# Tuning a minibinder against a Burkholderiales immunity protein

The target was an Immunity protein 30 domain-containing protein from Burkholderiales, possibly just one domain of it. Its largely helical binding site offered nonpolar surface at Met95, Phe99, Leu102 and Tyr150, alongside charged residues such as Glu61, Glu65 and Arg107.

Target sequence: MSLRYIMQLLDIIDHAFKKVDFPPKEDLIDCALPDQDYGFQVAEDLENWRTRTPDEDFLREMHQELRKLSAVTTRWIIPHYLRYALTEQAKYSRMETSFFVLSLVARSEEEIEQVAKRLSSMNTEQVRCLKKVLEYLRADTDWAEYMGEYIEAALATLRSLRI

The starting design, a 67-residue minibinder, faced this site mainly with its second and third helices.

Starting sequence: MTPEERRRIIDEAVAILLEIRRQGGDPDRHGDEAFEAALRVVLPDGDLPPEVILEILREVRERVRAR

Predicted structure:
């Protein structure tokens, strides 16, 4: 894939998400989660990044927690995973990007509703941007070989949400 | 990967994280590294599917938190 196309995707990501701010602390975690120490701990960990620039360590810290995030936090975190997925480092470590893709896979009506809820704060342009980056990953030989079936499943899930 | 290899990877990763916690570290911040170290010991050339890795990491975290 050419560097020129990657730079175009980065511009598309920046444009689609340009006005998305870090949410208030009380909005970080899905409010339907039980009042458990676990949900509180995830919110505390995430809050530490309010004043810091997310990097690959942040993405590794959060990649198992994506399904617990509120819709507004999901909208905020998505561009960080999308930009990282376009880097060579992401192909070397692989877990951050593949766990992000897995968070978008639904295999039941209940899981489809859960994904829909997490994406419900995104607008049409942001969803289109997400699909476009996933299509890029599907076309990349290395990502297709490692997780092509999960990328296809994520795209199929997004199509079923009528977005 | 055999069921025994899976169990050994989990046991080793749990042991690493419990030692980190004993020394004052946060095991929730070291799951990936503990898994990678455990994988190298049990399956030096292993390359696991991402969904299998996620299942292992989840089970490791649950066992560490239960102790």
């Amino acid at each position: 894939m050419s560097l020129r196309y990657i730079m175009q995707l980065l511009d598309i990501i920046d444009h689609a998400f340009k006005k998305v701010d870090f949410p208030p602390k009380e909005d970080l975690i899905d409010c339907a989660l039980p009042d458990q120490d676990y949900g509180f701990q995830v919110a505390e960990d995430l809050e530490n990044w309010r004043t810091r620039t997310p990097d690959e360590d942040f993405l590794r810290e959060m990649h198992q927690e994506l399904r617990k995030l509120s819709a507004v936090t999901t909208r905020w975190i998505i561009p960080h995973y999308l930009r990282y997925a376009l880097t060579e480092q992401a192909k070397y470590s692989r877990m951050e990007t593949s766990f992000f893709v897995l968070s978008l896979v639904a295999r039941s009506e209940e899981e489809i509703e859960q994904v829909a809820k997490r994406l419900s704060s995104m607008n049409t342009e942001q969803v289109r941007c997400l699909k476009k980056v996933l299509e890029y990953l599907r076309a990349d030989t290395d990502w297709a070989e490692y997780m092509g079936e999960y990328i296809e499943a994520a795209l199929a899930t997004l199509r079923s949400l009528r977005i | 990967m055999t069921p025994e290899e899976r169990r050994r990877i989990i046991d080793e990763a749990v042991a690493i994280l419990l030692e980190i916690r004993r020394q004052g570290g946060d095991p929730d911040r070291h799951g990936d590294e503990a898994f990678e170290a455990a994988l190298r010991v049990v399956l030096p050339d292993g390359d696991l599917p991402p969904e299998v890795i996620l299942e292992i990491l989840r089970e490791v975290r649950e066992r560490v938190r239960a102790r």

Every structure and binding effect here is a computed estimate, and none was measured.

## 1. Arg29→Asn, Asp47→Phe, Leu48→Met, Glu51→Gln

The binder's Arg29, Asp47 and Glu51 formed salt bridges with the target's Glu61, Arg94 and Arg107, respectively, while Leu48 grazed target Tyr146. The mutant was predicted to bind far more weakly. It had no reliable pose, perhaps because those charge pairs vanished together.

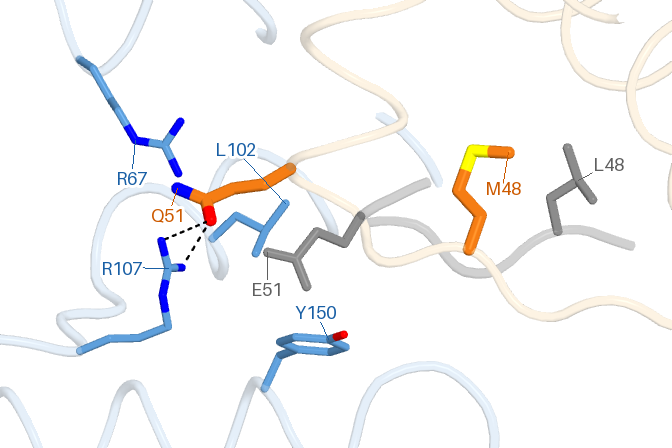
Glu51→Gln and Leu48→Met near target Leu102, Arg107 and Tyr150, with old side chains gray, new ones orange and target residues blue. These views use one predicted model apiece and draw its polar contacts as dashes; the text follows the consensus of the predictions, so the two can differ.

## 2. Asp32→Ser

In binder helix 2, Asp32 hydrogen-bonded to target His63 and touched Met95, but lay near the like-charged Glu96. The modelled interaction got stronger, making this the best design so far. Serine kept both contacts and added target Arg60, although binder Arg61 lost a hydrogen bond to target Gln64. Relief of charge repulsion probably helped.

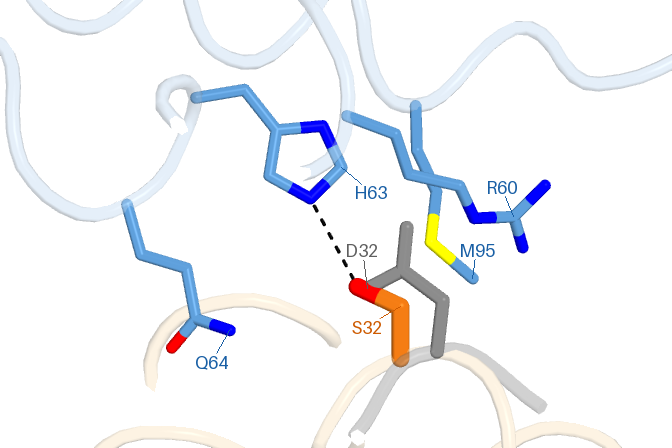
Asp32→Ser beside target Arg60, His63 and Met95.

## 3. Ser32→Gly, Asp47→Gln, Ile53→Val, Leu57→His

Alongside the newly added Ser32 and the Asp47 salt bridge, this mutant altered Ile53 and Leu57, which both rested on target Phe99. The result was a large predicted loss. No convincing pose emerged, with poorer nonpolar packing one possible cause.

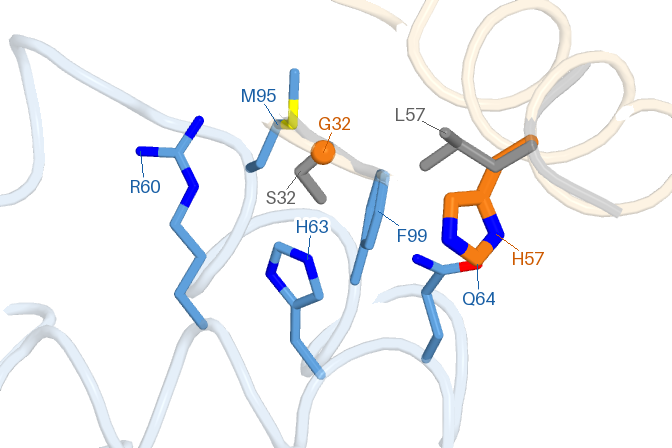
Ser32→Gly and Leu57→His overlaid on the earlier pose, near target His63, Met95 and Phe99.

## 4. Arg29→Ile

Arg29, in binder helix 2, paired with target Glu61. Replacing it was computed to be strongly unfavorable. Isoleucine still touched Glu61 but could not form the salt bridge, which this pose apparently needed.

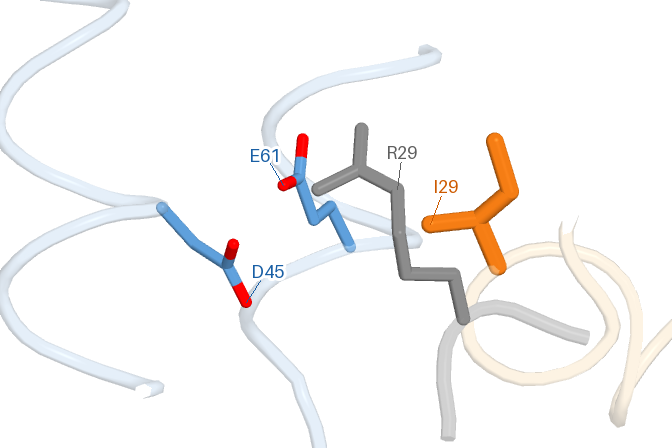
Arg29→Ile near target Asp45 and Glu61.

## 5. Asp28→Leu

The neighboring Asp28 only brushed the target's Tyr38 and Gln41. This mutant was predicted to bind more weakly. Leucine found no lasting contact, and such small contact changes leave the result unexplained.

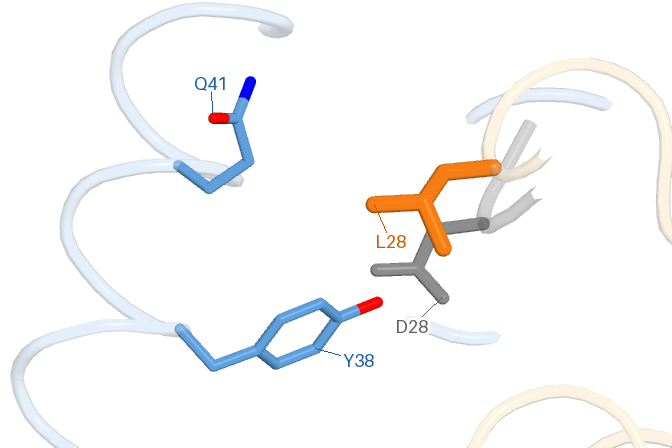
Asp28→Leu near target Tyr38 and Gln41.

## 6. Ser32→Gln, Asp47→Lys, Glu51→Asp, Arg61→Met

Binder Ser32, Asp47 and Glu51 engaged target His63, Arg94 and Arg107, respectively; binder Arg61 bonded to target Tyr38 and Glu65. The modelled interaction got much weaker, and the pose became uncertain. Lysine may have repelled Arg94, but no mutation could be singled out.

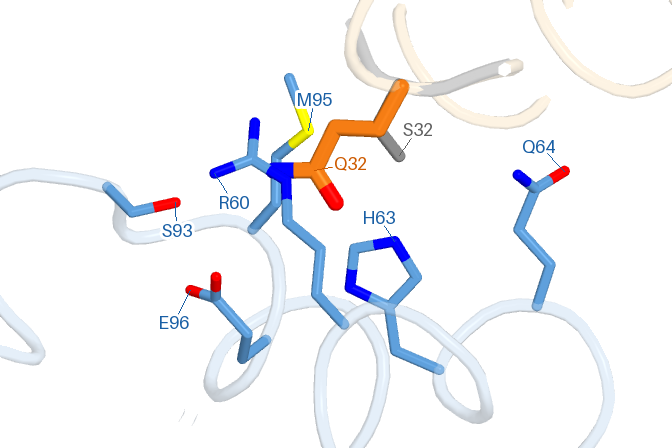
Ser32→Gln overlaid on the earlier pose, near target His63, Met95 and Glu96.

## 7. Asp28→Phe, Glu51→Trp, Ile53→Val, Leu54→Met

Asp28 was peripheral, whereas Glu51 paired with target Arg107, and Ile53 and Leu54 leaned on target Phe99. A large predicted loss followed, with no dependable pose. The added aromatic bulk seemingly could not compensate for what was removed.

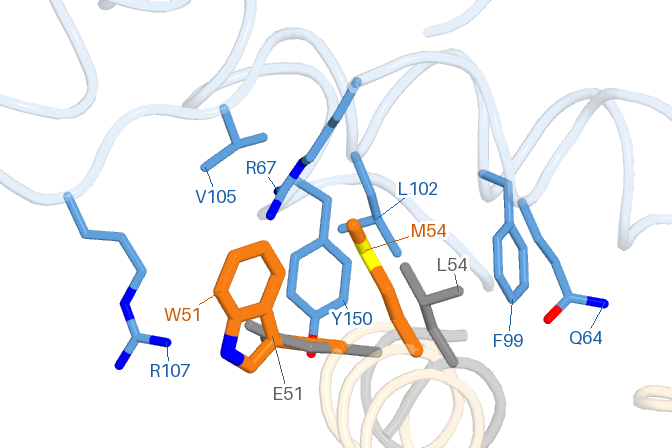
Glu51→Trp and Leu54→Met near target Phe99, Leu102, Arg107 and Tyr150.

## 8. Ser32→Glu, Glu36→Lys, Asp47→Glu, Arg65→Ser

The binder's Ser32 and Glu36 touched target Met95, its Asp47 paired with target Arg94, and its Arg65 lay against target Tyr38. The combination was computed to be very unfavorable, leaving the placement unresolved. Restoring negative charge near target Glu96 may have contributed.

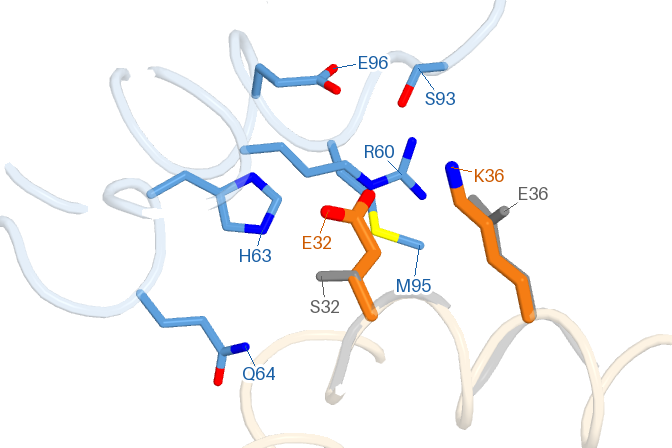
Ser32→Glu and Glu36→Lys overlaid on the earlier pose, near target His63, Met95 and Glu96.

## 9. Leu57→Asn

In binder helix 3, Leu57 nestled against target Gln64 and Phe99. The mutant was predicted to bind much more weakly and lacked a credible pose. A polar amide probably covered the aromatic ring less well than leucine had.

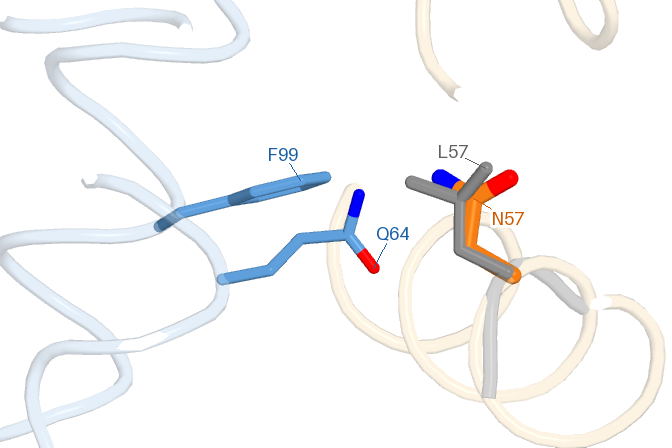
Leu57→Asn overlaid on the earlier pose, beside target Gln64 and Phe99.

## 10. Leu48→Gly

Leu48, in a binder loop, made a backbone hydrogen bond to target Tyr146. The modelled interaction got weaker. Glycine merely skimmed Tyr146, perhaps because a more flexible loop no longer held its backbone in position.

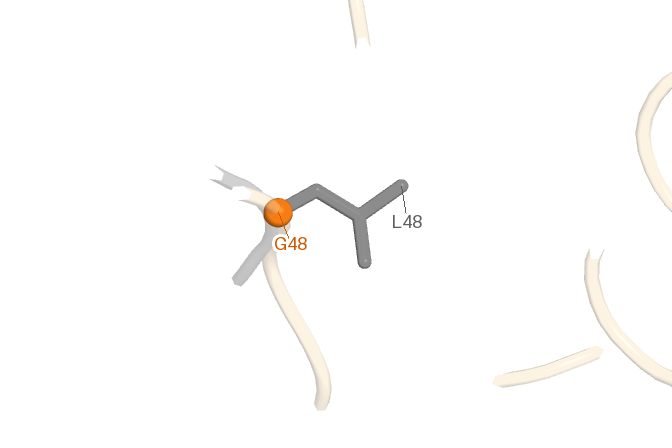
Leu48→Gly, with no target residue close enough to draw.

## 11. Asp26→Glu, Glu36→Gln, Glu51→Val, Arg61→Met

Asp26 grazed target Gln41, and Glu36 touched target Met95. Binder Glu51 and Arg61 paired with target Arg107 and Glu65. The predicted loss was large, and no trustworthy pose remained. Removing salt bridges at both ends of the site was a plausible cause.

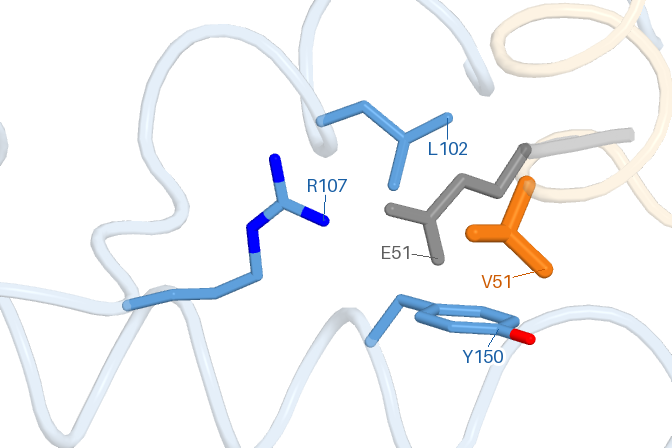
Glu51→Val near target Leu102, Arg107 and Tyr150.

## 12. Phe35→Leu, Glu36→Asp, Leu54→Tyr, Arg65→Glu

Binder Phe35 and Glu36 sat against target Met95, Leu54 against target Phe99, and Arg65 against target Tyr38. Together, the mutations were computed to be highly unfavorable. Without a reliable pose, reshaped packing and reversed charge both remained suspects.

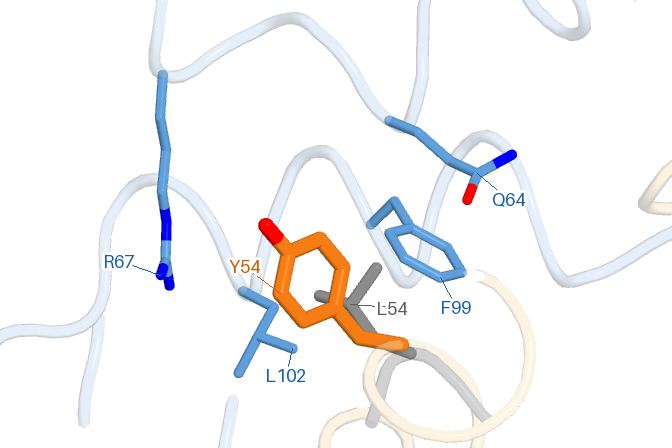
Leu54→Tyr near target Gln64, Phe99 and Leu102.

## 13. Asp28→Glu, Arg29→His, Leu57→Asn, Arg61→Tyr

Asp28 made only glancing contact, Leu57 covered target Phe99, and binder Arg29 and Arg61 paired with target Glu61 and Glu65. The modelled interaction got far weaker, with no clear pose. Leu57→Asn had done as much alone, so this revealed little about its companions.

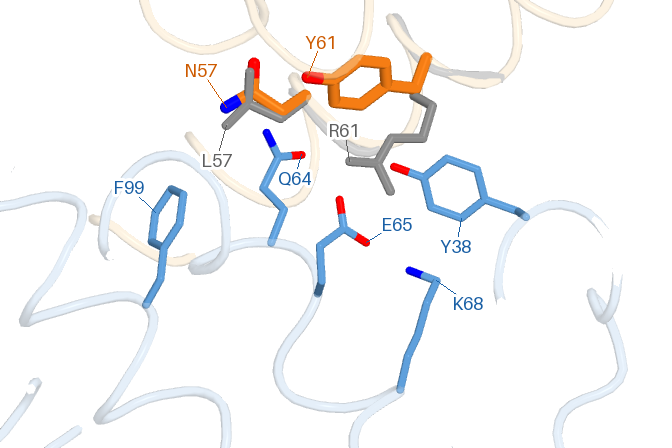
Arg61→Tyr and Leu57→Asn overlaid on the earlier pose, near target Tyr38, Glu65 and Phe99.

## 14. Glu51→Asn

Besides pairing with target Arg107, Glu51 in binder helix 3 pressed against Leu102 and Tyr150. This mutation brought a large predicted loss. Asparagine hydrogen-bonded to Tyr150 but lost the other partners, suggesting that charge and reach mattered more than the new bond.

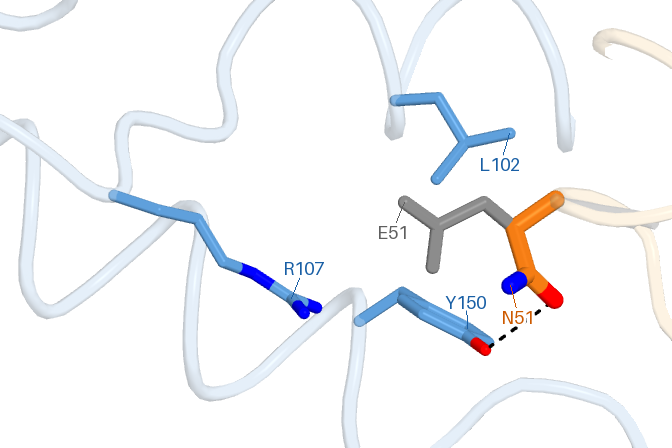
Glu51→Asn beside target Leu102, Arg107 and Tyr150.

## 15. Arg61→Tyr

Binder Arg61 hydrogen-bonded to target Tyr38 and paired with Glu65, despite the positive Lys68 nearby. With tyrosine, the design was predicted to bind far more weakly and had no settled pose. The salt bridge probably outweighed any repulsion from Lys68.

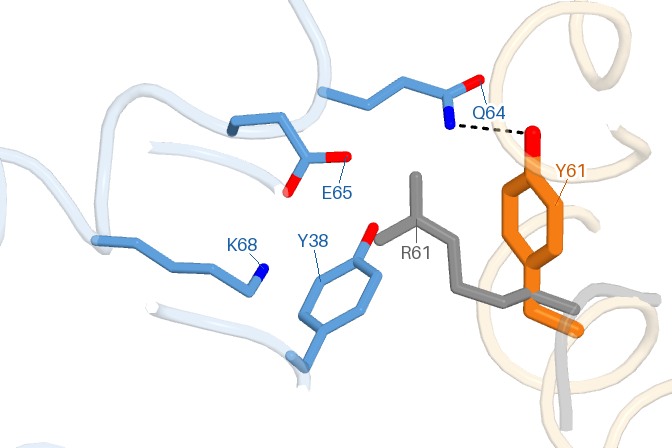
Arg61→Tyr near target Tyr38, Glu65 and Lys68.

## 16. Glu51→Arg

This mutation reversed the binder charge facing target Arg107, beside Leu102 and Tyr150. It was computed to be strongly unfavorable, and no convincing pose was found. Like asparagine, arginine gave up the salt bridge, and it probably added repulsion.

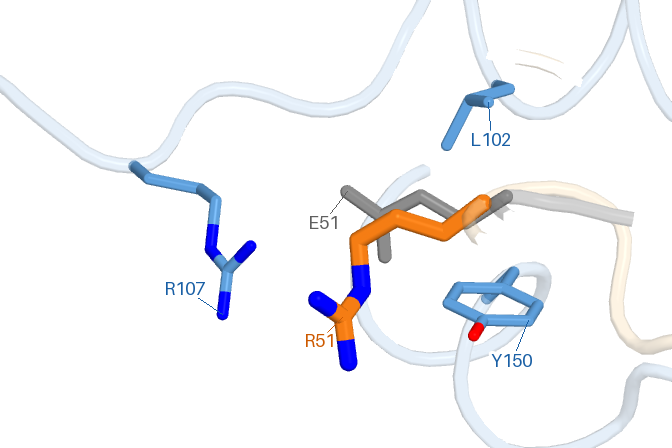
Glu51→Arg near target Leu102, Arg107 and Tyr150.

## 17. Asp26→Asn

Asp26, in a binder loop, scarcely reached target Gln41. The mutant was predicted to bind more tightly and became the best design so far. Asparagine hydrogen-bonded to target Asp45, while binder Arg29 gained packing on target Glu61 and Glu65 and a salt bridge to the latter. An amide likely suited this acidic patch because it could donate a hydrogen bond without bringing negative charge.

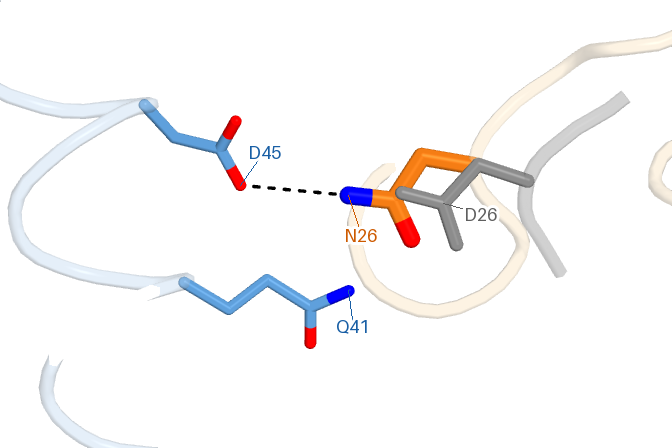
Asp26→Asn near target Gln41 and Asp45.

## 18. Arg7→Asp, Asp28→Asn, Arg29→Ile, Arg58→Asp

Arg7, in helix 1, had no lasting target contact. Asp28 now touched target Tyr38, Arg29 formed salt bridges with target Asp45 and Glu65, and Arg58 grazed target Gln64. The set gave a predicted gain and was carried forward.

The binder shifted. Asn28 hydrogen-bonded to target Asp45 and Glu61, Ile29 packed against target Asp57, and Asp58 hydrogen-bonded to target Gln64; Asp7 stayed clear. Binder Phe35, Leu54 and Leu57 gained contacts, while the Ser32 hydrogen bond, Glu36 packing and Asp47 salt bridge disappeared.

Arg29→Ile had been a large predicted loss alone. Here Asn28 may have taken over at the acidic patch, though no single mutation could be credited.

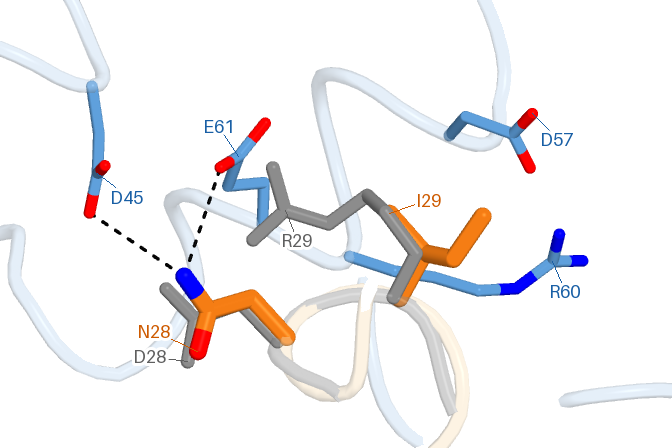
Arg29→Ile and Asp28→Asn near target Asp45, Asp57 and Glu61, with the old binder overlaid on the new pose.

## 19. Ile53→Trp

In binder helix 3, Ile53 fitted against target Met95 and Phe99. The modelled interaction got much weaker. Tryptophan kept only Met95, and although binder Arg65 gained a backbone hydrogen bond to target Gln41, Ser32 and Phe35 lost target Met95 and Glu51 lost target Leu102. The bulky ring probably pried the surfaces apart.

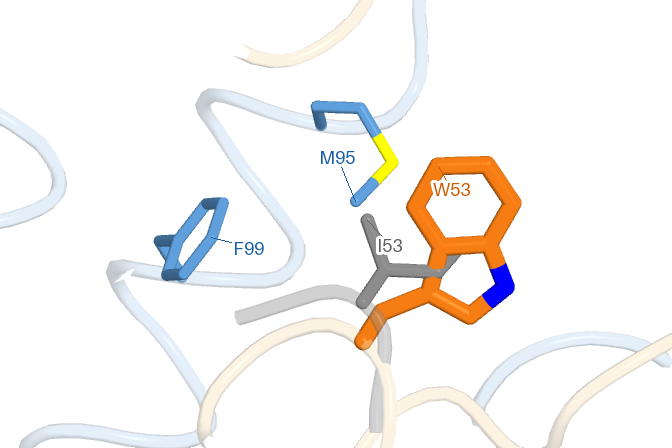
Ile53→Trp beside target Met95 and Phe99.

## The resulting design

Mutant 18 was the overall best, with a confidently modelled interface, and was predicted to bind far more tightly than the start. It carried Arg7→Asp, Asp26→Asn, Asp28→Asn, Arg29→Ile, Asp32→Ser and Arg58→Asp.

Final sequence: MTPEERDRIIDEAVAILLEIRRQGGNPNIHGSEAFEAALRVVLPDGDLPPEVILEILDEVRERVRAR

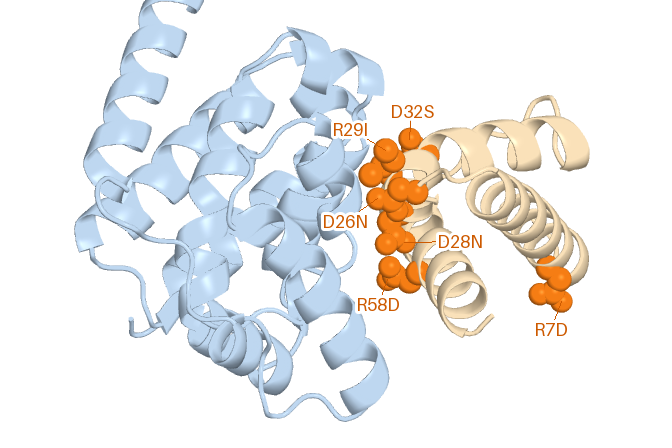
The final complex, with the target pale blue, the binder pale orange and side chains that differ from the start as orange spheres.

## What this target wants

The predictions favored moderately sized nonpolar side chains at binder positions 53, 54 and 57, covering target Phe99, with Phe35 and a small, neutral Ser32 against target Met95. They also favored a long acidic residue at 51 facing target Arg107, and arginine at 61 facing target Glu65. Binder Arg65 joined the latter pairing in the final model.

Near target Asp45 and Glu61, the predictions leaned toward hydrogen-bond donors: asparagine at binder position 26 and, with less direct evidence, at 28. Position 29 depended on context, giving up arginine successfully only alongside other mutations and a shifted pose.

The modelled results argued against excess bulk at binder position 53, a polar amide at 57, glycine at 48, negative charge beside target Glu96, and giving up the charge at binder position 51 or 61.